Mutating a nanobody against retinol binding protein 1

A loop phenylalanine, lying beside a largely hydrophobic stretch of helix, is the landmark of this site on retinol binding protein 1, an intracellular carrier of vitamin A. All structures and binding effects described here are inferred by computation, and none has been observed experimentally.

Target sequence: MPADFNGYWKMLSNYNFEEYLKALDVNVAVRKIANMLKPDKDIIQTGDHMIIKTLSTFKNYIMEFDIGKEFEEDLSGVDDRKCMTSVTWDGDKLLCVQKGEKEGRGWTQWIEGDEMHLVRSWSRV

Starting nanobody: QVQLVESGGGLVQAGGSLRLSCAASGYLGDIFVMGWYRQAPGKERELVAGIASTGSSTYYADSVKGRFTISRDNAKNTVYLQMNSLKPEDTAVYYCAAQKFGEKDPGYWGQGTQVTVSS

This is the structural model for those sequences.
Amino acid sequence: MPADFNGYWKMLSNYNFEEYLKALDVNVAVRKIANMLKPDKDIIQTGDHMIIKTLSTFKNYIMEFDIGKEFEEDLSGVDDRKCMTSVTWDGDKLLCVQKGEKEGRGWTQWIEGDEMHLVRSWSRV
Amino acid sequence: QVQLVESGGGLVQAGGSLRLSCAASGYLGDIFVMGWYRQAPGKERELVAGIASTGSSTYYADSVKGRFTISRDNAKNTVYLQMNSLKPEDTAVYYCAAQKFGEKDPGYWGQGTQVTVSS
């Protein structure tokens, strides 16, 4: 287990999330309001199996997967898309690739001391 | 499945105030944002203000910031737009809209209410 993400995580800061949503063609009113959310994460990690719960005042989102095994991710509640998603280890970081309409979509998640970091990625063609 | 009914429009002199109401009914569980749009004659419909369905987060277009206030009464499933310091440029049909998080444009609209600001 390259890193231990188990636990309850409170959001400390949020950067570039509105720009991310804009790149996903999310409406301006939705982007502005969503950027004000401060969801917590509750993570259960058992070997290569992960459950990531994103907890907000609006709705909770649950992502459950095995590391290294591709799955269909339903992002209809984010930008009305579905992706073929895989999460793998890149050293002690989780690397997520979300294959679909938007190229380069994914995220990287890692721990530094008592802080968990999440960086989202996308590109335009 | 969601019905929106606006009220409170009318004729008012410049510098005056109006309060618009939008009563919502039906299943609201998937609605993320409710808001007000307006359309002046010959113009495209534009977003005026939005409010989260939960919590207190709001958004305002620059043209109305400081003059308009959006609010919500959860017990009545009603969204309000308090419009102060009205200008002739605010003359439009005002529409209430409701939108799910993943939608590009609102999926539910009211019938509209006319606001006319005389100089």

Both chains are numbered sequentially, so nanobody positions follow no antibody numbering scheme. The target's phenylalanine is Phe58, and its helix presents Val28, Ala29, Val30, Lys32, Ile33, Ala34 and Met36. Asp25 and Asn27 lie just before that stretch, and another part of the site runs from Ser76 to Arg81. The starting nanobody covers the helix with its CDRs and framework Leu47, while CDR3 also reaches the target's Asn27, Gly77 and Val78. Each variant mutates the parent, the best nanobody so far, and is compared with it.

1. I31F, in CDR1, ranks better than the starting design. The old isoleucine only grazes the target's Phe58, and the new ring does no more, although framework Leu47 gains contact with the target's Val28. The local contacts do not explain the improvement, which may reflect a small shift in how the nanobody sits. This variant becomes the parent.

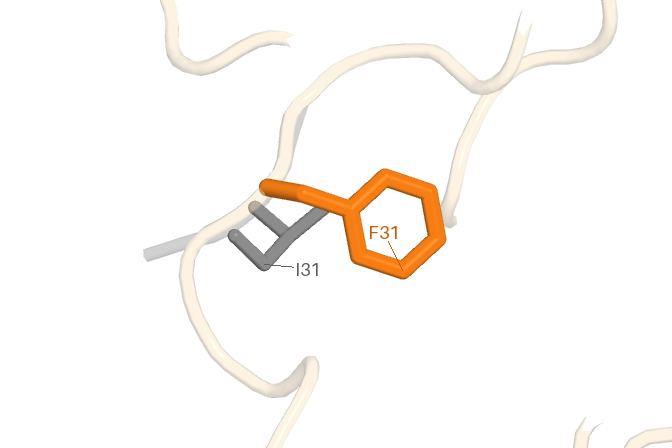
Close-up of I31F, with the old side chain gray and the new one orange; target residues, blue in these close-ups, are too distant to be drawn here. In every panel, a dashed line is a polar contact in that particular model; only those that persist from model to model count as bonds in the text.

2. With F31R at the same position, computed binding is about unchanged. Where phenylalanine brushes the target's Phe58, arginine lies against it and hydrogen bonds to its backbone, and the nanobody's Phe101 picks up the target's Lys59. The added contacts bring no net gain, perhaps because ordering a flexible, charged side chain has its own cost. The parent keeps Phe31.

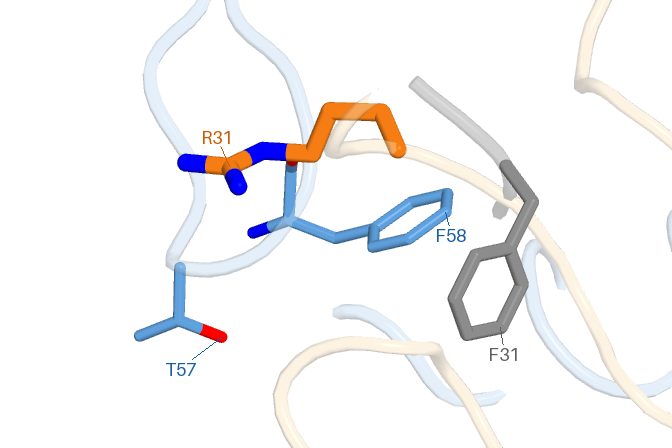
Close-up of F31R with the target's Thr57 and Phe58.

3. Y59L, in CDR2, is predicted to be severely damaging. The parent's tyrosine rests against Lys32 and Met36 of the target helix, whereas the leucine variant cannot be placed reliably on the target. A flat ring suits the long aliphatic parts of lysine and methionine, and a shorter, branched side chain probably cannot cover them as well. Tyr59 stays.

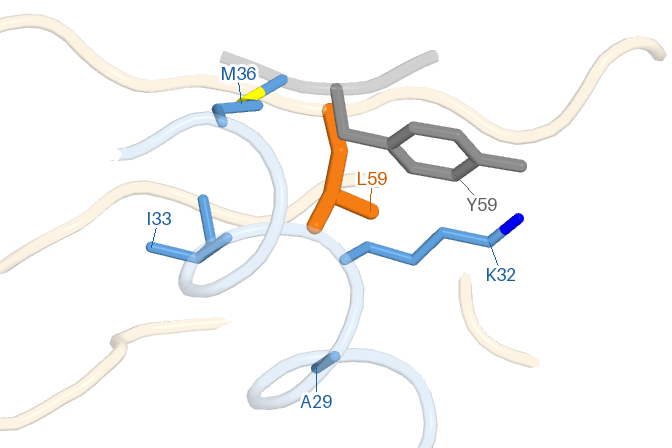
Close-up of Y59L with the target's Ala29, Lys32, Ile33 and Met36.

4. F32M in CDR1 and E103H in CDR3 together give what is expected to be a stronger binder. The nanobody's Phe32 had contacted the target's Val30, Ile33, Ala34, Leu37 and Phe58, while methionine merely skims Phe58. At position 103, a glutamate that hardly reached the target's Asn27 gives way to a histidine that lies against Asp25 and Arg81 and hydrogen bonds to the Asp79 backbone, partly through its own main chain. Removing a negative charge near these aspartates plausibly helps, but neither mutation is tested alone. Both are carried forward.

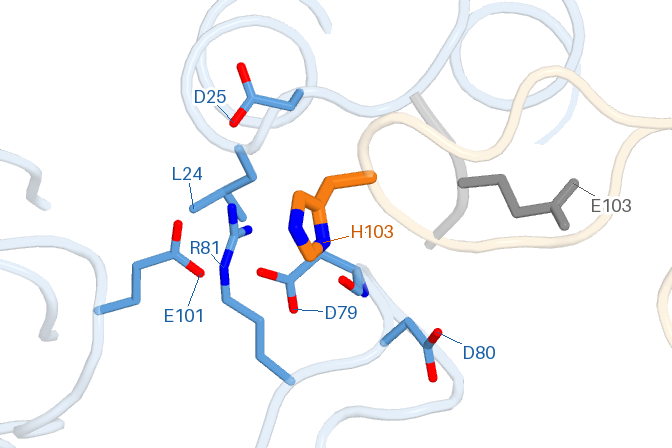
Close-up of E103H, with the old binder laid onto the new pose, showing the target's Leu24, Asp25, Asp79, Asp80, Arg81 and Glu101.

5. Computed binding goes down with the CDR2 pair G50S and Y59M. Serine makes fuller contact with the target's Ile33 than glycine did, and methionine touches both Lys32 and Met36 of the target, where this parent's tyrosine touches only Lys32. More contact is evidently not enough. A hydroxyl pressed against isoleucine could be the cost, as could the loss of the rigid ring, and the two cannot be separated. Neither mutation is kept.

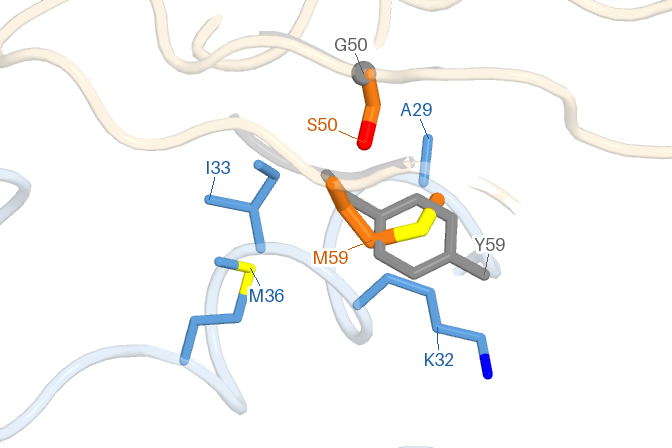
Close-up of Y59M and G50S with the target's Ala29, Lys32, Ile33 and Met36.

6. Q99Y with H103W, both in CDR3, ranks far worse. Tyrosine extends the glutamine's contact with the target's Asn27 to Ala29 and Val30. Tryptophan abandons the histidine's partners, Asp25, Asp79 and Arg81, for the target's Leu21, Val26, Val30, Ala34 and Val78, with hydrogen bonds to the backbones of Asn27 and Gly77. The nanobody's Val33 also trades the target's Ile33 for Phe58. The added bulk seems to force a different fit, whose hydrophobic contacts do not repay what is lost. The parent stands.

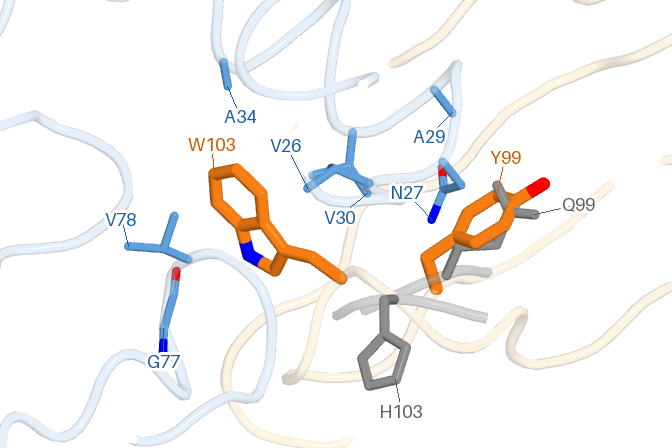
Close-up of H103W and Q99Y, with the old binder laid onto the new pose, showing the target's Val26, Asn27, Ala29, Val30, Ala34, Gly77 and Val78.

7. F31L is expected to make a much weaker binder. In the current parent, Phe31 lies against the target's Phe58 and Lys59, and with leucine no dependable complex emerges. Phenylalanine and arginine have both fared better here than the branched aliphatic residues, though across different parents. That suggests a need for reach and a flat end group more than for hydrophobicity alone. Phe31 is retained.

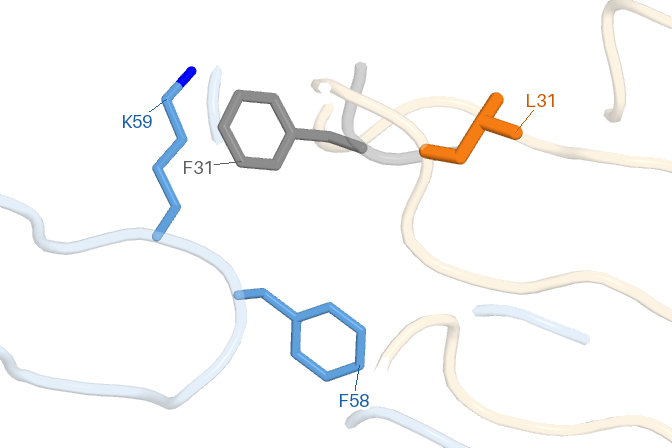
Close-up of F31L with the target's Phe58 and Lys59.

8. Y59E sends computed binding sharply down. The tyrosine's contact with the target's Lys32 might suggest room for a salt bridge, yet the glutamate variant finds no convincing position on the target. The useful part of that lysine is probably its hydrocarbon stem, which a ring covers better than a carboxylate does. The mutation is dropped.

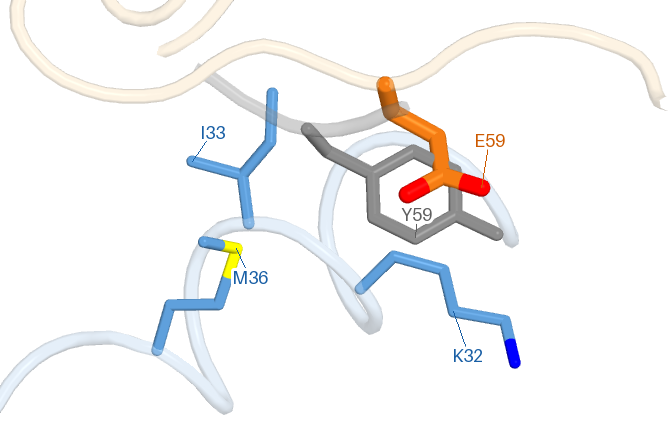
Close-up of Y59E with the target's Lys32, Ile33 and Met36.

9. V33F, in CDR1, is predicted to be highly damaging. Valine nestles against Ala29, Val30 and Ile33 of the target helix, and with phenylalanine the modelled binding mode becomes uncertain. The likely reason is steric, since a snug spot against a helix leaves little space for a ring. The nanobody keeps Val33.

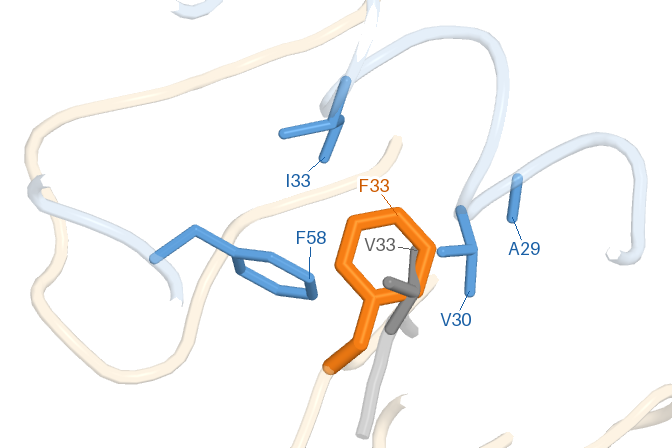
Close-up of V33F with the target's Ala29, Val30, Ile33 and Phe58.

10. The CDR3 combination of Q99H and K104H is predicted to be advantageous. His99 keeps the glutamine's contact with the target's Asn27 and adds a hydrogen bond to it. Lys104 had only a marginal contact with the target's Asp25, whereas His104 settles against it and forms a main-chain hydrogen bond with its backbone. The nanobody's Val33 also gains the target's Phe58. Compact polar rings appear to suit this polar edge, although the credit cannot be divided between them. Both enter the parent.

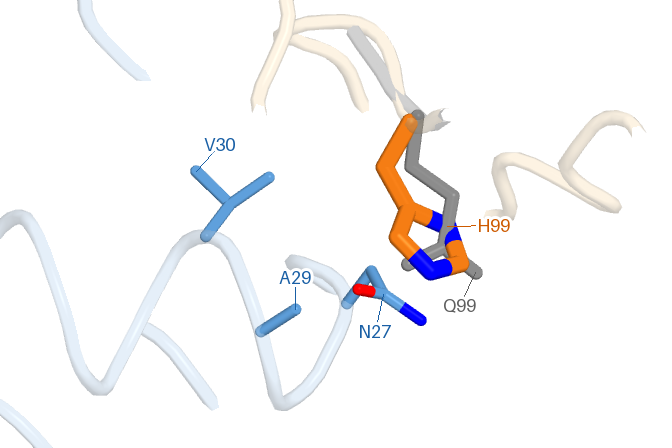
Close-up of Q99H with the target's Asn27, Ala29 and Val30.

11. A52S, in CDR2, ranks worse. Alanine and serine both contact the target's Phe58. Elsewhere, the nanobody's Met32 gains that ring, while its Phe31 loses the target's Lys59. The serine probably brings a hydroxyl to a nonpolar surface that offers it no hydrogen-bond partner, so Ala52 remains.

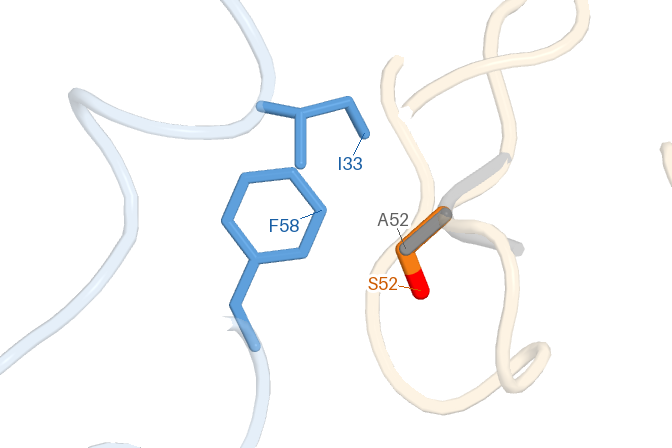
Close-up of A52S with the target's Ile33 and Phe58.

12. A weaker binder is expected from T54F in CDR2 combined with H103I. Threonine only brushes the target's Thr57 and Phe58, while phenylalanine engages Leu37 and Phe58. Isoleucine touches the target's Asp25, Val26 and Asp79 and makes a backbone hydrogen bond to Asp80, but gives up the histidine's bonds to Asp79 and its contact with Arg81. The nanobody's Met32 gains contacts as Phe31, Val33 and Tyr37 lose some. Placing a nonpolar side chain among aspartates may be the problem, though T54F could contribute. Both are discarded.

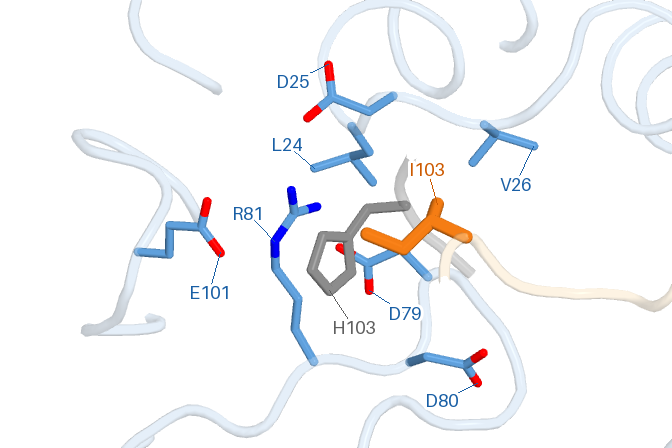
Close-up of H103I with the target's Leu24, Asp25, Val26, Asp79, Asp80, Arg81 and Glu101.

13. H103L on its own lowers computed binding. Leucine makes only glancing contact with the target's Asn27 and Asp80, losing the histidine's hold on Asp79 and Arg81. The nanobody's Phe101 gains the target's Ala34, but the hydrogen bonds from His99 to Asn27 and from His104 to Asp25 disappear. This single change suggests that His103 also positions its CDR3 neighbours, and it stays in the parent.

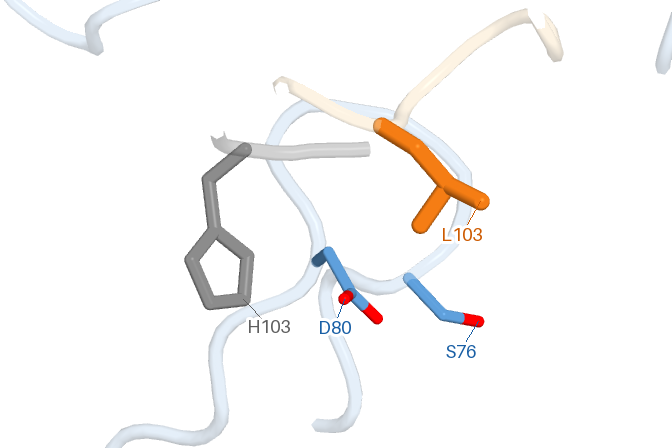
Close-up of H103L, with the old binder laid onto the new pose, showing the target's Ser76 and Asp80.

14. Y59F is predicted to be tolerated, ranking about level with the parent. Phenylalanine rests on the target's Lys32 and Met36 just as tyrosine does. Set beside the leucine and glutamate variants, this points to the aromatic ring as the important feature, with the hydroxyl dispensable. With nothing gained, Tyr59 is kept.

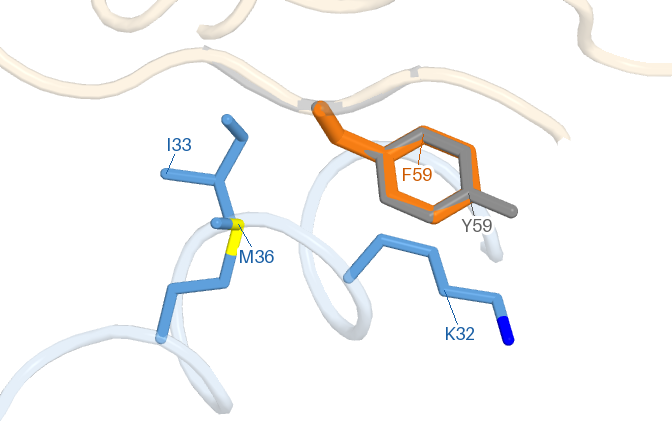
Close-up of Y59F with the target's Lys32, Ile33 and Met36.

15. Computed binding goes up with G102A, in CDR3. Like glycine, alanine only skirts the target's Asp25, Val26, Val78, Asp79 and Asp80. Framework Tyr37 gains a hydrogen bond to the target's Asn27. The nanobody's Phe101 exchanges the target's Lys59 for Ala34, His103 swaps a hydrogen bond to Asp79 for closer packing, and Val33 loses Phe58. These mixed changes give no clear explanation, but alanine may restrict the loop to a favorable shape. The mutation is kept.

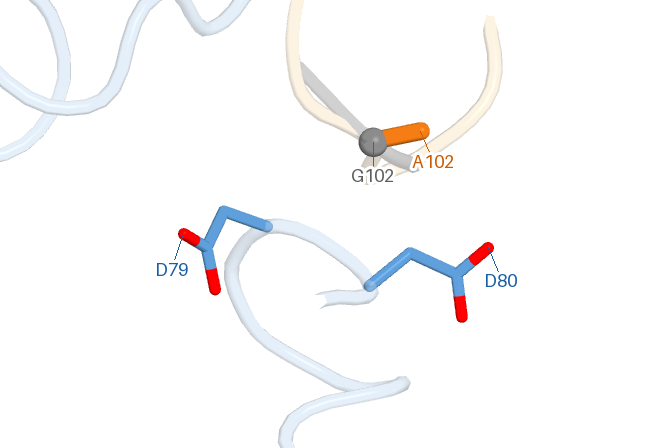
Close-up of G102A with the target's Asp79 and Asp80.

This last variant is the best overall, carrying I31F, F32M, Q99H, G102A, E103H and K104H. It ranks far better than the start, and its interface is predicted with confidence.

Final nanobody: QVQLVESGGGLVQAGGSLRLSCAASGYLGDFMVMGWYRQAPGKERELVAGIASTGSSTYYADSVKGRFTISRDNAKNTVYLQMNSLKPEDTAVYYCAAHKFAHHDPGYWGQGTQVTVSS

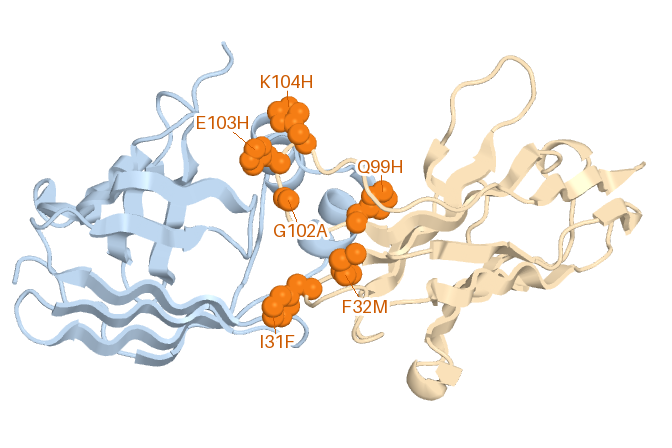
The whole final complex, with the target pale blue, the binder pale orange and the side chains that differ from the start as orange spheres.

Against the target's helix and Phe58, the predictions favor nonpolar side chains of well-matched size. They prefer an aromatic ring at nanobody position 59 over the target's Lys32 and Met36, a small valine at 33 against Ala29, Val30 and Ile33, and alanine at 52 beside Phe58. Position 31 does well with phenylalanine, and arginine matched it in an earlier parent. The nanobody's Leu47 and Phe101, never mutated, extend this hydrophobic surface.

Along the polar edge, the predictions favor histidines at nanobody positions 99, 103 and 104, facing the target's Asn27, Asp79 and Asp25 respectively, with alanine at 102. Of these histidines, only His103 is supported by a single mutation. The changes to avoid are leucine at 31, leucine or glutamate at 59, bulk at 33, a hydroxyl at 52 and hydrophobic replacements at 103, even where they add contacts.